Nanobody designs against a Blepharisma stoltei protein

The target was the ubiquitin-like domain-containing protein of Blepharisma stoltei, possibly just one domain of it.

Target sequence: MRITIEPERTLGIEAISVDPNYDDTIENVMCLISLKITTVSSSELELIYNGRLLPLSTTLDKQNIREGHTLQLKRRRTSCCTLL

Starting nanobody (both chains numbered sequentially): QVQLVESGGGSVQAGGSLRLSCAASGYAVSDFNVGWFRQAPGKEREGVAALVSRTGRTYYADSVKGRFTVSLDNAKNTVYLQMNSLKPEDTALYYCAAIIITPTPGGGINYADYWGQGTQVTVSA

Structure prediction before any mutation:
């Protein structure tokens, strides 16, 4: 299936499309993204869908992510959370 | 501490084959995800292939699909990139990179990434 990855504005990266399998985990999708987005390490990034962080172990199927859907790619905020 | 060393680069004529190796130390290769990347002079780095250790799934850039294959040798703690039907446009410095994902005692996940120094591949017409 084809999905769109929309990076947050601060990443300075254009949106990309990837073609994951229905039963791919979010970890699998992050590896797909790393082939197309090489200016930022995937270890610094996280995926958001409908305002929720996608855990690496869940699948696109379990999250009801389907053909044509858009996921948000954001910089991981682990160290930023210590400021709150 | 994980260290990654690429080897197997060299010069070859178009249509030839090479196998790159990414030897890891300090961590088992079966415990991390590996990506292969390349950069030619004057070009941006591009992703070539990835292996996801947890699922065994492989992903390839469209430009190499059907010609390149990623594989894992646990006994040698090494990931390979088999490159067949090489073209002059495959000429680049090839890197392997690893993303290690470890659970924390608090239920979170730590990420760490490591890069090799690269190995040169040159394909002549």
């Amino acid at each position: 299936m084809r999905i769109t990855i929309e990076p947050e504005r601060t990443l300075g990266i254009e949106a990309i499309s990837v073609d994951p399998n229905y039963d791919d985990t979010i970890e699998n999708v992050m590896c797909l993204i790393s082939l197309k987005i090489t200016t930022v390490s995937s270890s610094e990034l996280e995926l958001i869908y409908n305002g929720r962080l996608l855990p690496l172990s869940t699948t696109l199927d379990k999250q009801n992510i389907r053909e044509g859907h858009t996921l948000q790619l954001k910089r991981r905020r682990t160290s930023c959370c210590t400021l709150l | 501490q994980v260290q990654l060393v690429e080897s197997g680069g060299g010069s070859v004529q178009a249509g030839g084959s090479l196998r790159l190796s990414c030897a890891a130390s300090g961590y088992a290769v079966s415990d991390f995800n590996v990506g292969w990347f390349r950069q030619a002079p004057g070009k941006e780095r591009e992703g070539v292939a990835a292996l996801v250790s947890r699922t065994g799934r492989t992903y390839y850039a469209d430009s190499v699909k059907g010609r390149f294959t990623v594989s894992l040798d646990n006994a040698k703690n090494t990931v390979y990139l088999q490159m067949n039907s090489l073209k002059p446009e495959d000429t680049a410095l090839y890197y392997c990179a690893a993303i290690i994902i470890t659970p924390t005692p608090g239920g979170g996940i730590n990420y760490a990434d490591y890069w090799g120094q690269g190995t040169q591949v040159t394909v002549s017409a």

Every structure and outcome here was computed, and none was confirmed by experiment.

Design 1. V52Y and Y59T changed CDR2, where Val52 lay against target Asn28 and Cys31, and Tyr59 touched target Asn28 and Leu32 and hydrogen-bonded to Asp24. The predicted effect on binding was strongly negative. No reliable pose emerged, so crowding at 52 and lost contacts at 59 were only possible explanations.

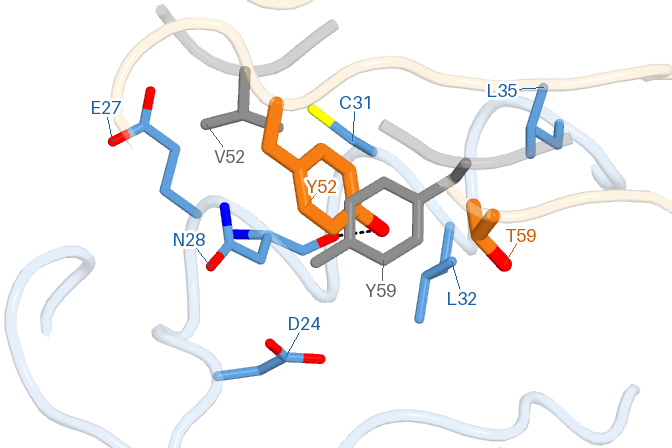
V52Y and Y59T near target Asp24, Asn28 and Cys31, with old side chains gray, new ones orange and target residues blue. Each close-up shows one of several predicted models, with close polar atoms joined by dashes; the text counts only contacts that most of the models share.

Design 2. G106S and Y111R altered CDR3. Gly106 had no steady contact, while Tyr111 touched target Ser43, Leu56 and Arg76, hydrogen-bonding to the last. Relative to the baseline, predicted binding improved, and both swaps were kept. Neither new residue held a steady contact, leaving the gain unexplained.

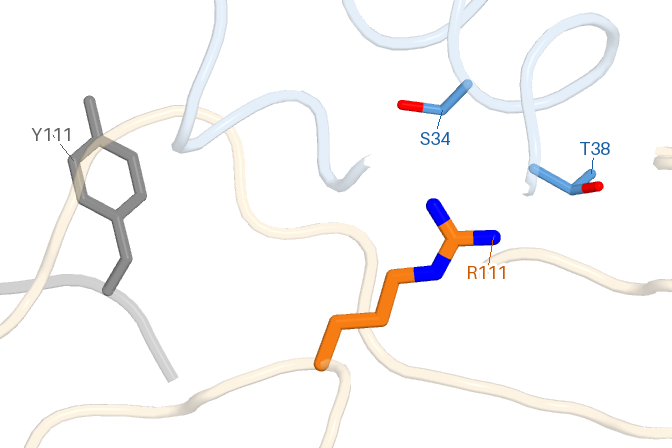
Y111R near target Ser34 and Thr38.

Design 3. I99V, I101V and R111D followed in CDR3. Ile99 touched target Cys31 and Ser34, Ile101 touched target Glu27, Met30, Cys31 and Leu56, and Arg111 had no steady partner. In modelled binding, the baseline had a large advantage. Asp111 hydrogen-bonded to target Ser41, but the pose shifted and both valines lost contact, perhaps being too short to reach the helix.

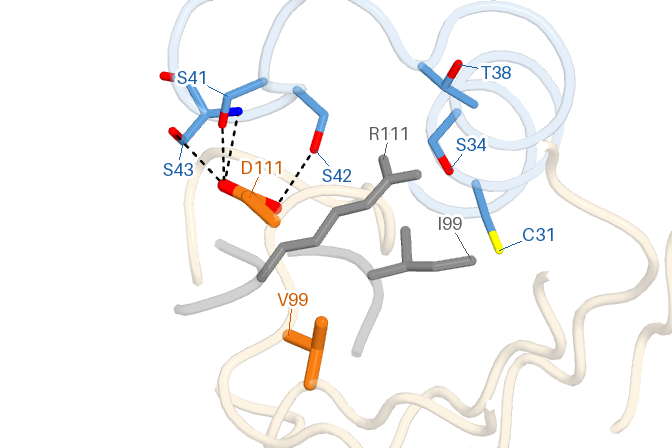
R111D and I99V near target Cys31, Ser34 and Ser41.

Design 4. N33R, R57T and T102A spanned all three CDRs. Asn33 touched target Cys31, Arg57 formed salt bridges with target Asp23 and Asp24, and Thr102 grazed target Ser43 and Leu56. What these swaps did was reduce predicted binding. Arg33 gained a salt bridge to target Glu27, which possibly could not offset those lost at 57. Ala102 made no steady contact.

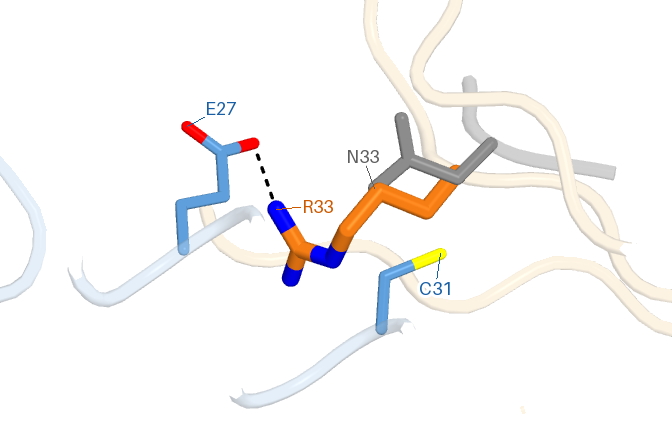
N33R near target Glu27 and Cys31.

Design 5. V52R, T55Y and R57G reworked CDR2, where Val52 touched target Cys31, Thr55 brushed target Asn28, and Arg57 paired with the two target aspartates. The computed effect on binding was strongly negative. In a shifted pose, Arg52 touched target Asn28 and Cys31, and Tyr55 only brushed Asn28. Gly57 offered the aspartates no charge, a plausible cost.

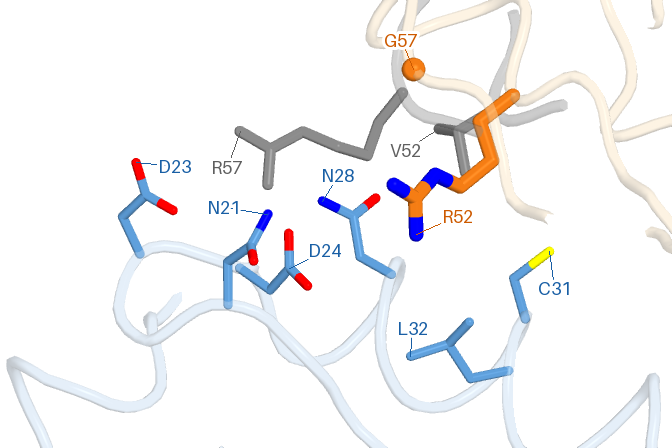
V52R and R57G near target Asp23, Asp24 and Cys31.

Design 6. A50E and P103Y replaced CDR2's Ala50, resting on target Leu35, and CDR3's Pro103, resting on target Arg76. Against the baseline, predicted binding deteriorated sharply. No dependable pose was found. Burying a charge against leucine may have been costly, though the tyrosine could also have been responsible.

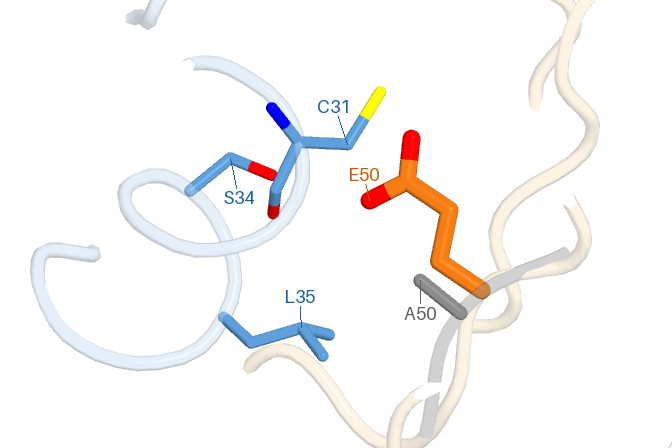
A50E near target Leu35.

Design 7. V52I, R54A and R57S returned to CDR2. Val52 touched target Cys31, Arg54 grazed target Glu27, and Arg57 bridged to target Asp23 and Asp24. The binding prediction heavily favored the baseline. Ile52 added contact with target Asn28, but the pose moved and the salt bridges vanished. Stripping two positive charges from beside an acidic patch probably hurt.

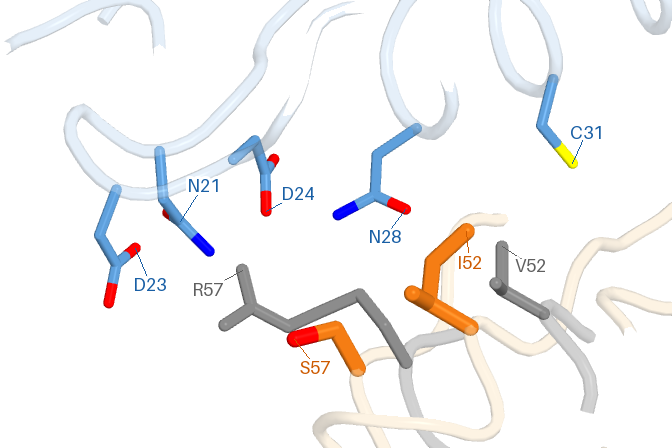
R57S and V52I near target Asp23, Asp24 and Cys31.

Design 8. A50T and R57K changed the alanine on target Leu35 and the arginine paired with target Asp23 and Asp24. Together they lowered predicted binding. Lys57 kept both salt bridges, and Thr50 touched target Cys31 as well as Leu35. Nothing obvious was lost, though a branched, polar residue may have fitted poorly at 50.

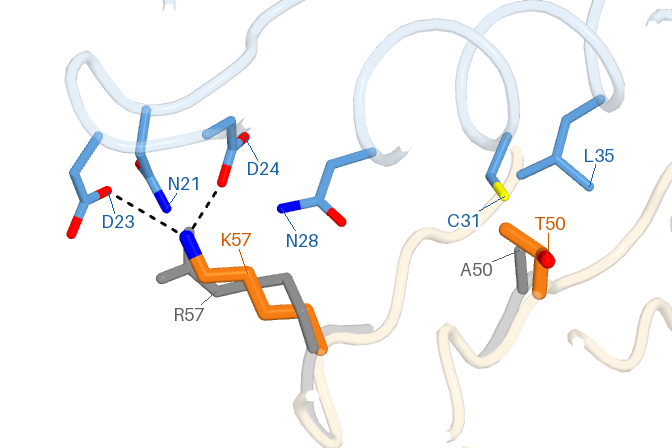
R57K and A50T near target Asp23, Asp24 and Leu35.

Design 9. A50L and R57T revisited the same contacts, with target Leu35 and the aspartates. The modelled effect on binding was negative. Leu50 reached target Cys31, Leu32 and Leu35, but the pose shifted, Thr57 made no salt bridge, and binder Tyr59 left target Asn28. Added bulk or lost charge could have been responsible.

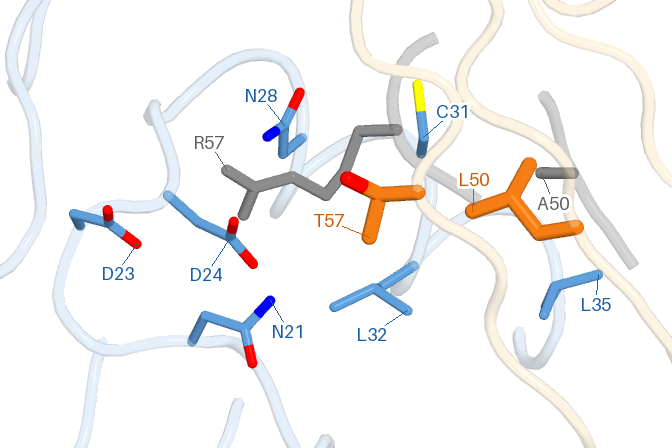
A50L and R57T near target Asp24, Leu32 and Leu35.

Design 10. Y59E, I101L and T102S came next. Tyr59 touched target Asp24, Asn28 and Leu32, Ile101 touched target Glu27, Met30, Cys31 and Leu56, and Thr102 grazed target Ser43 and Leu56. Expected binding fell relative to the baseline. In the shifted pose, Leu101 kept only target Leu56, and Ser102 had no steady partner. Glu59 touched target Leu32 and Leu35 but lost the hydrogen bond to Asp24, which likely repelled it.

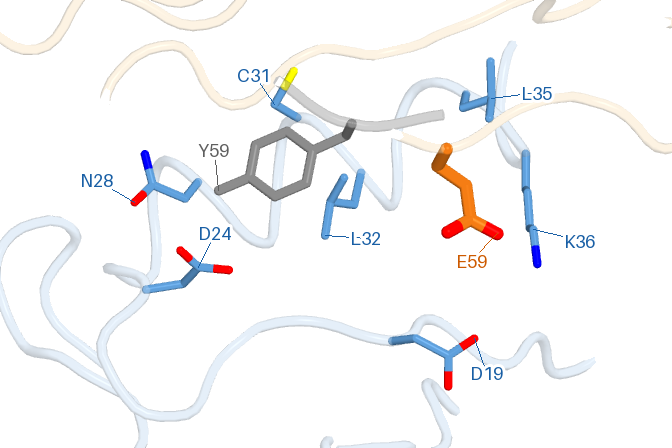
Y59E near target Asp24, Leu32 and Leu35.

Design 11. R57K, T102S and D113L replaced the arginine bridging target Asp23 and Asp24, the threonine grazing target Ser43 and Leu56, and a CDR3 aspartate without steady contacts. In predicted binding, the advantage went to the variant, which became the baseline. The pose shifted, with Lys57 still paired to target Asp24 and Ser102 brushing target Leu56. Leu113 settled against target Thr38 and Ser41, and binder Thr104 hydrogen-bonded to target Glu44. Better seating of CDR3 plausibly helped.

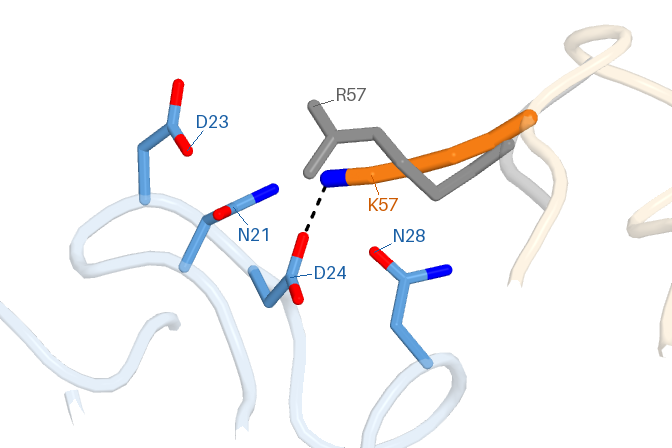
R57K near target Asp23 and Asp24.

Design 12. G108A and N110D altered CDR3, where Gly108 skimmed target Glu44, Leu45 and Arg76, and Asn110 skimmed target Ser43 and Glu44. These swaps greatly reduced computed binding. Neither new residue held a contact, the pose moved, and binder Thr104 lost its hydrogen bond. The loop may have needed glycine's flexibility, or target Glu44 may have repelled Asp110.

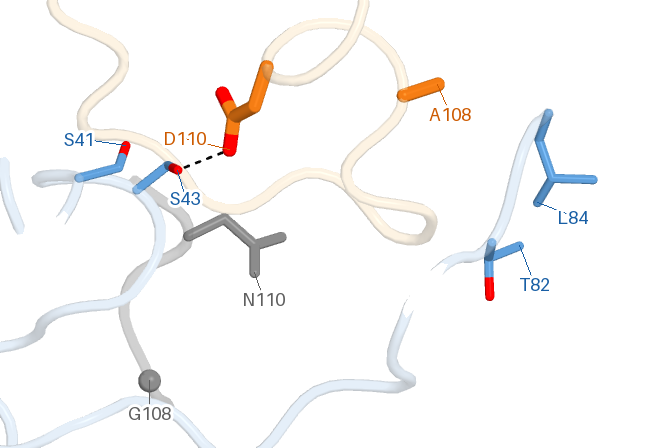
G108A and N110D near target Ser41 and Ser43.

Design 13. This combined K57R, R111L and L113D. Lys57 paired with target Asp24, and Leu113 touched target Thr38 and Ser41. Arg111 by now touched target Met30 and Val40, and hydrogen-bonded to target Ser34 and the backbone of Ile37, Val40, Ser42 and Ser43. The predicted effect on binding was negative. Arg57 regained target Asp23, but positions 111 and 113 disengaged as the pose shifted. Leucine could not supply arginine's side-chain hydrogen bonds, a likely cost.

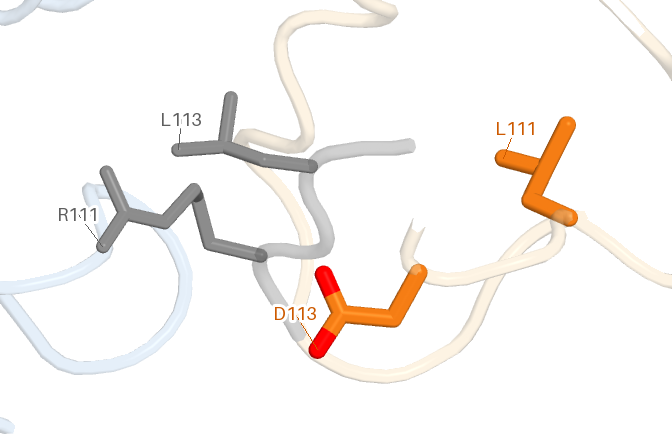
R111L and L113D, with no target residue close enough to draw.

Design 14. I101L and A112E changed CDR3's Ile101, on target Glu27, Met30, Cys31 and Leu56, and Ala112, which grazed target Ser42. Modelled binding improved on the baseline, and both were carried forward. Leu101 kept all but Cys31, while Glu112 still only grazed Ser42. Binder Asn33 gained a hydrogen bond to target Glu27, and binder Asp62 no longer sat near the like-charged target Asp19, so the benefit may have been indirect.

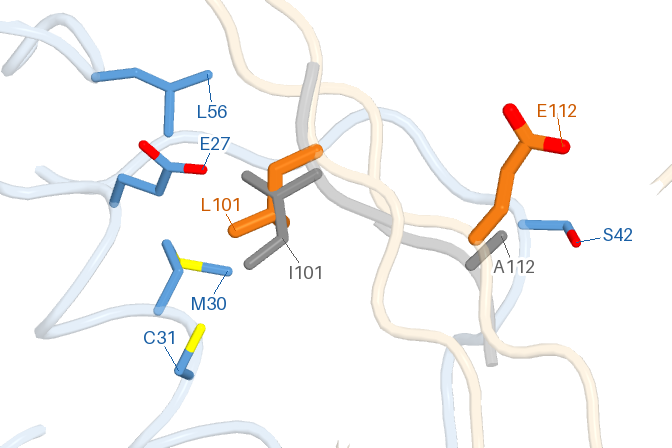
I101L and A112E near target Met30, Ser42 and Leu56.

Design 15. A28P, T55D and G107T placed one swap in each CDR. Ala28 and Thr55 lacked steady contacts, and Gly107 brushed target Leu53. The binding prediction favored the variant, making it the baseline. Pro28 remained out of contact, Asp55 hydrogen-bonded to target Asn28, and Thr107 lay across target Leu53, Leu54 and Pro55. Binder Pro105 gained a backbone hydrogen bond to target Arg76. Either newly engaged side chain could have helped.

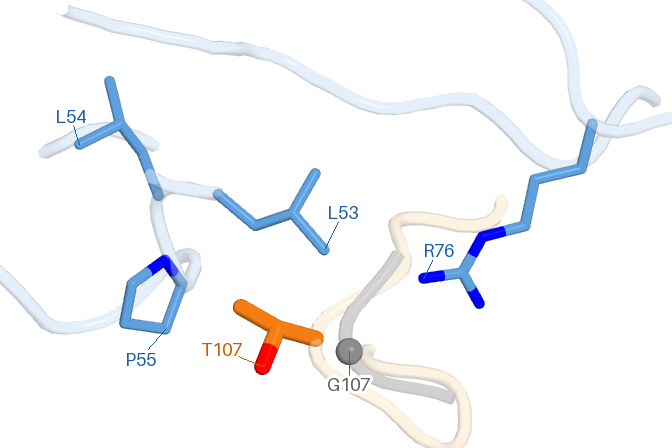
G107T near target Leu53, Leu54 and Pro55.

Design 16. R54L, Y59I and P103T replaced Arg54, now salt-bridged to target Glu27, Tyr59, hydrogen-bonded to target Asp24 and Asn28, and Pro103, which grazed target Leu56. They cut predicted binding sharply. Leu54 touched target Thr25 and Glu27, Ile59 touched target Cys31, Leu32 and Leu35, and Thr103 still grazed Leu56. Such packing apparently could not replace the lost polar bonds, which included CDR3's to target Glu44 and Arg76.

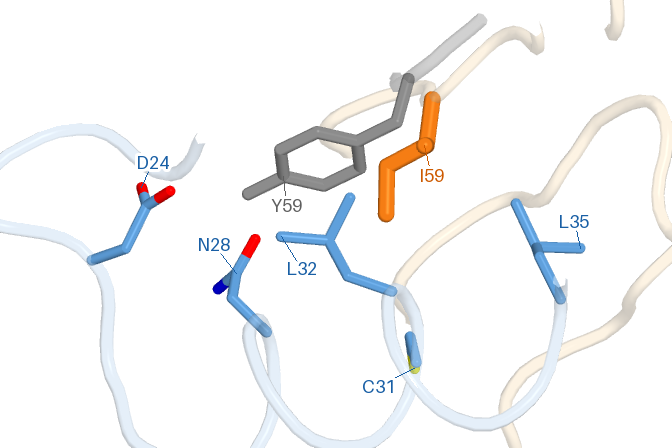
Y59I near target Asp24, Asn28 and Leu32.

Design 17. T107D, G108P and R111G altered CDR3. Thr107 covered target Leu53 to Pro55, Gly108 skimmed target Glu44, Leu45 and Arg76, and Arg111 hydrogen-bonded to target Ser34 and the nearby backbone. The computed effect on binding was strongly negative. The pose shifted, Asp107 and Pro108 made no steady contact, and Gly111 had only a backbone bond to target Ser41. Lost anchoring, a stiffened loop, or both probably contributed.

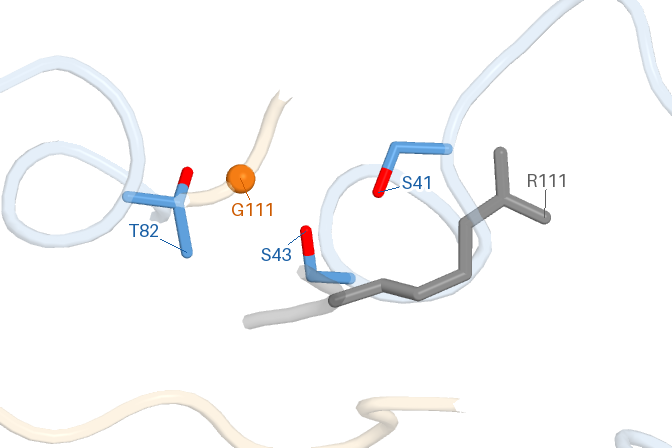
R111G near target Ser41 and Ser43.

Design 15 was the best overall, with a confidently modelled interface and far better predicted binding than the start. It carried A28P, T55D, R57K, I101L, T102S, G106S, G107T, Y111R, A112E and D113L.

Final sequence: QVQLVESGGGSVQAGGSLRLSCAASGYPVSDFNVGWFRQAPGKEREGVAALVSRDGKTYYADSVKGRFTVSLDNAKNTVYLQMNSLKPEDTALYYCAAIILSPTPSTGINRELYWGQGTQVTVSA

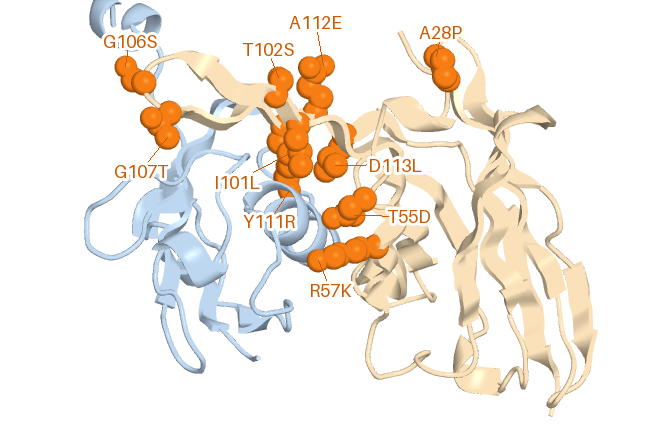
The final complex, with the target pale blue, the binder pale orange and changed side chains as orange spheres.

No swap was tested alone, so these preferences were inferred. Around the target's helix, the predictions favored positive charges at binder positions 54 and 57, facing Glu27 and Asp23/Asp24, with binder Tyr59 and Asp55 hydrogen-bonding to Asn28. Small, nonpolar Ala50 and Val52 suited target Leu35 and Cys31, supported by the binder's framework Phe37 and Gly47.

In CDR3, they favored large hydrophobic residues at 99, 101 and 109 against target Met30, Ser34 and Leu56, and leucine at 113 against target Thr38. Binder Arg111 tied into target Ser34 and the following backbone, while Thr104 met target Glu44 and Thr107 covered target Leu53 to Pro55.

The predictions disfavored designs that enlarged binder position 50 or 52, removed the charge at 57, shortened 99 and 101, or replaced Tyr59, Gly108 or Arg111.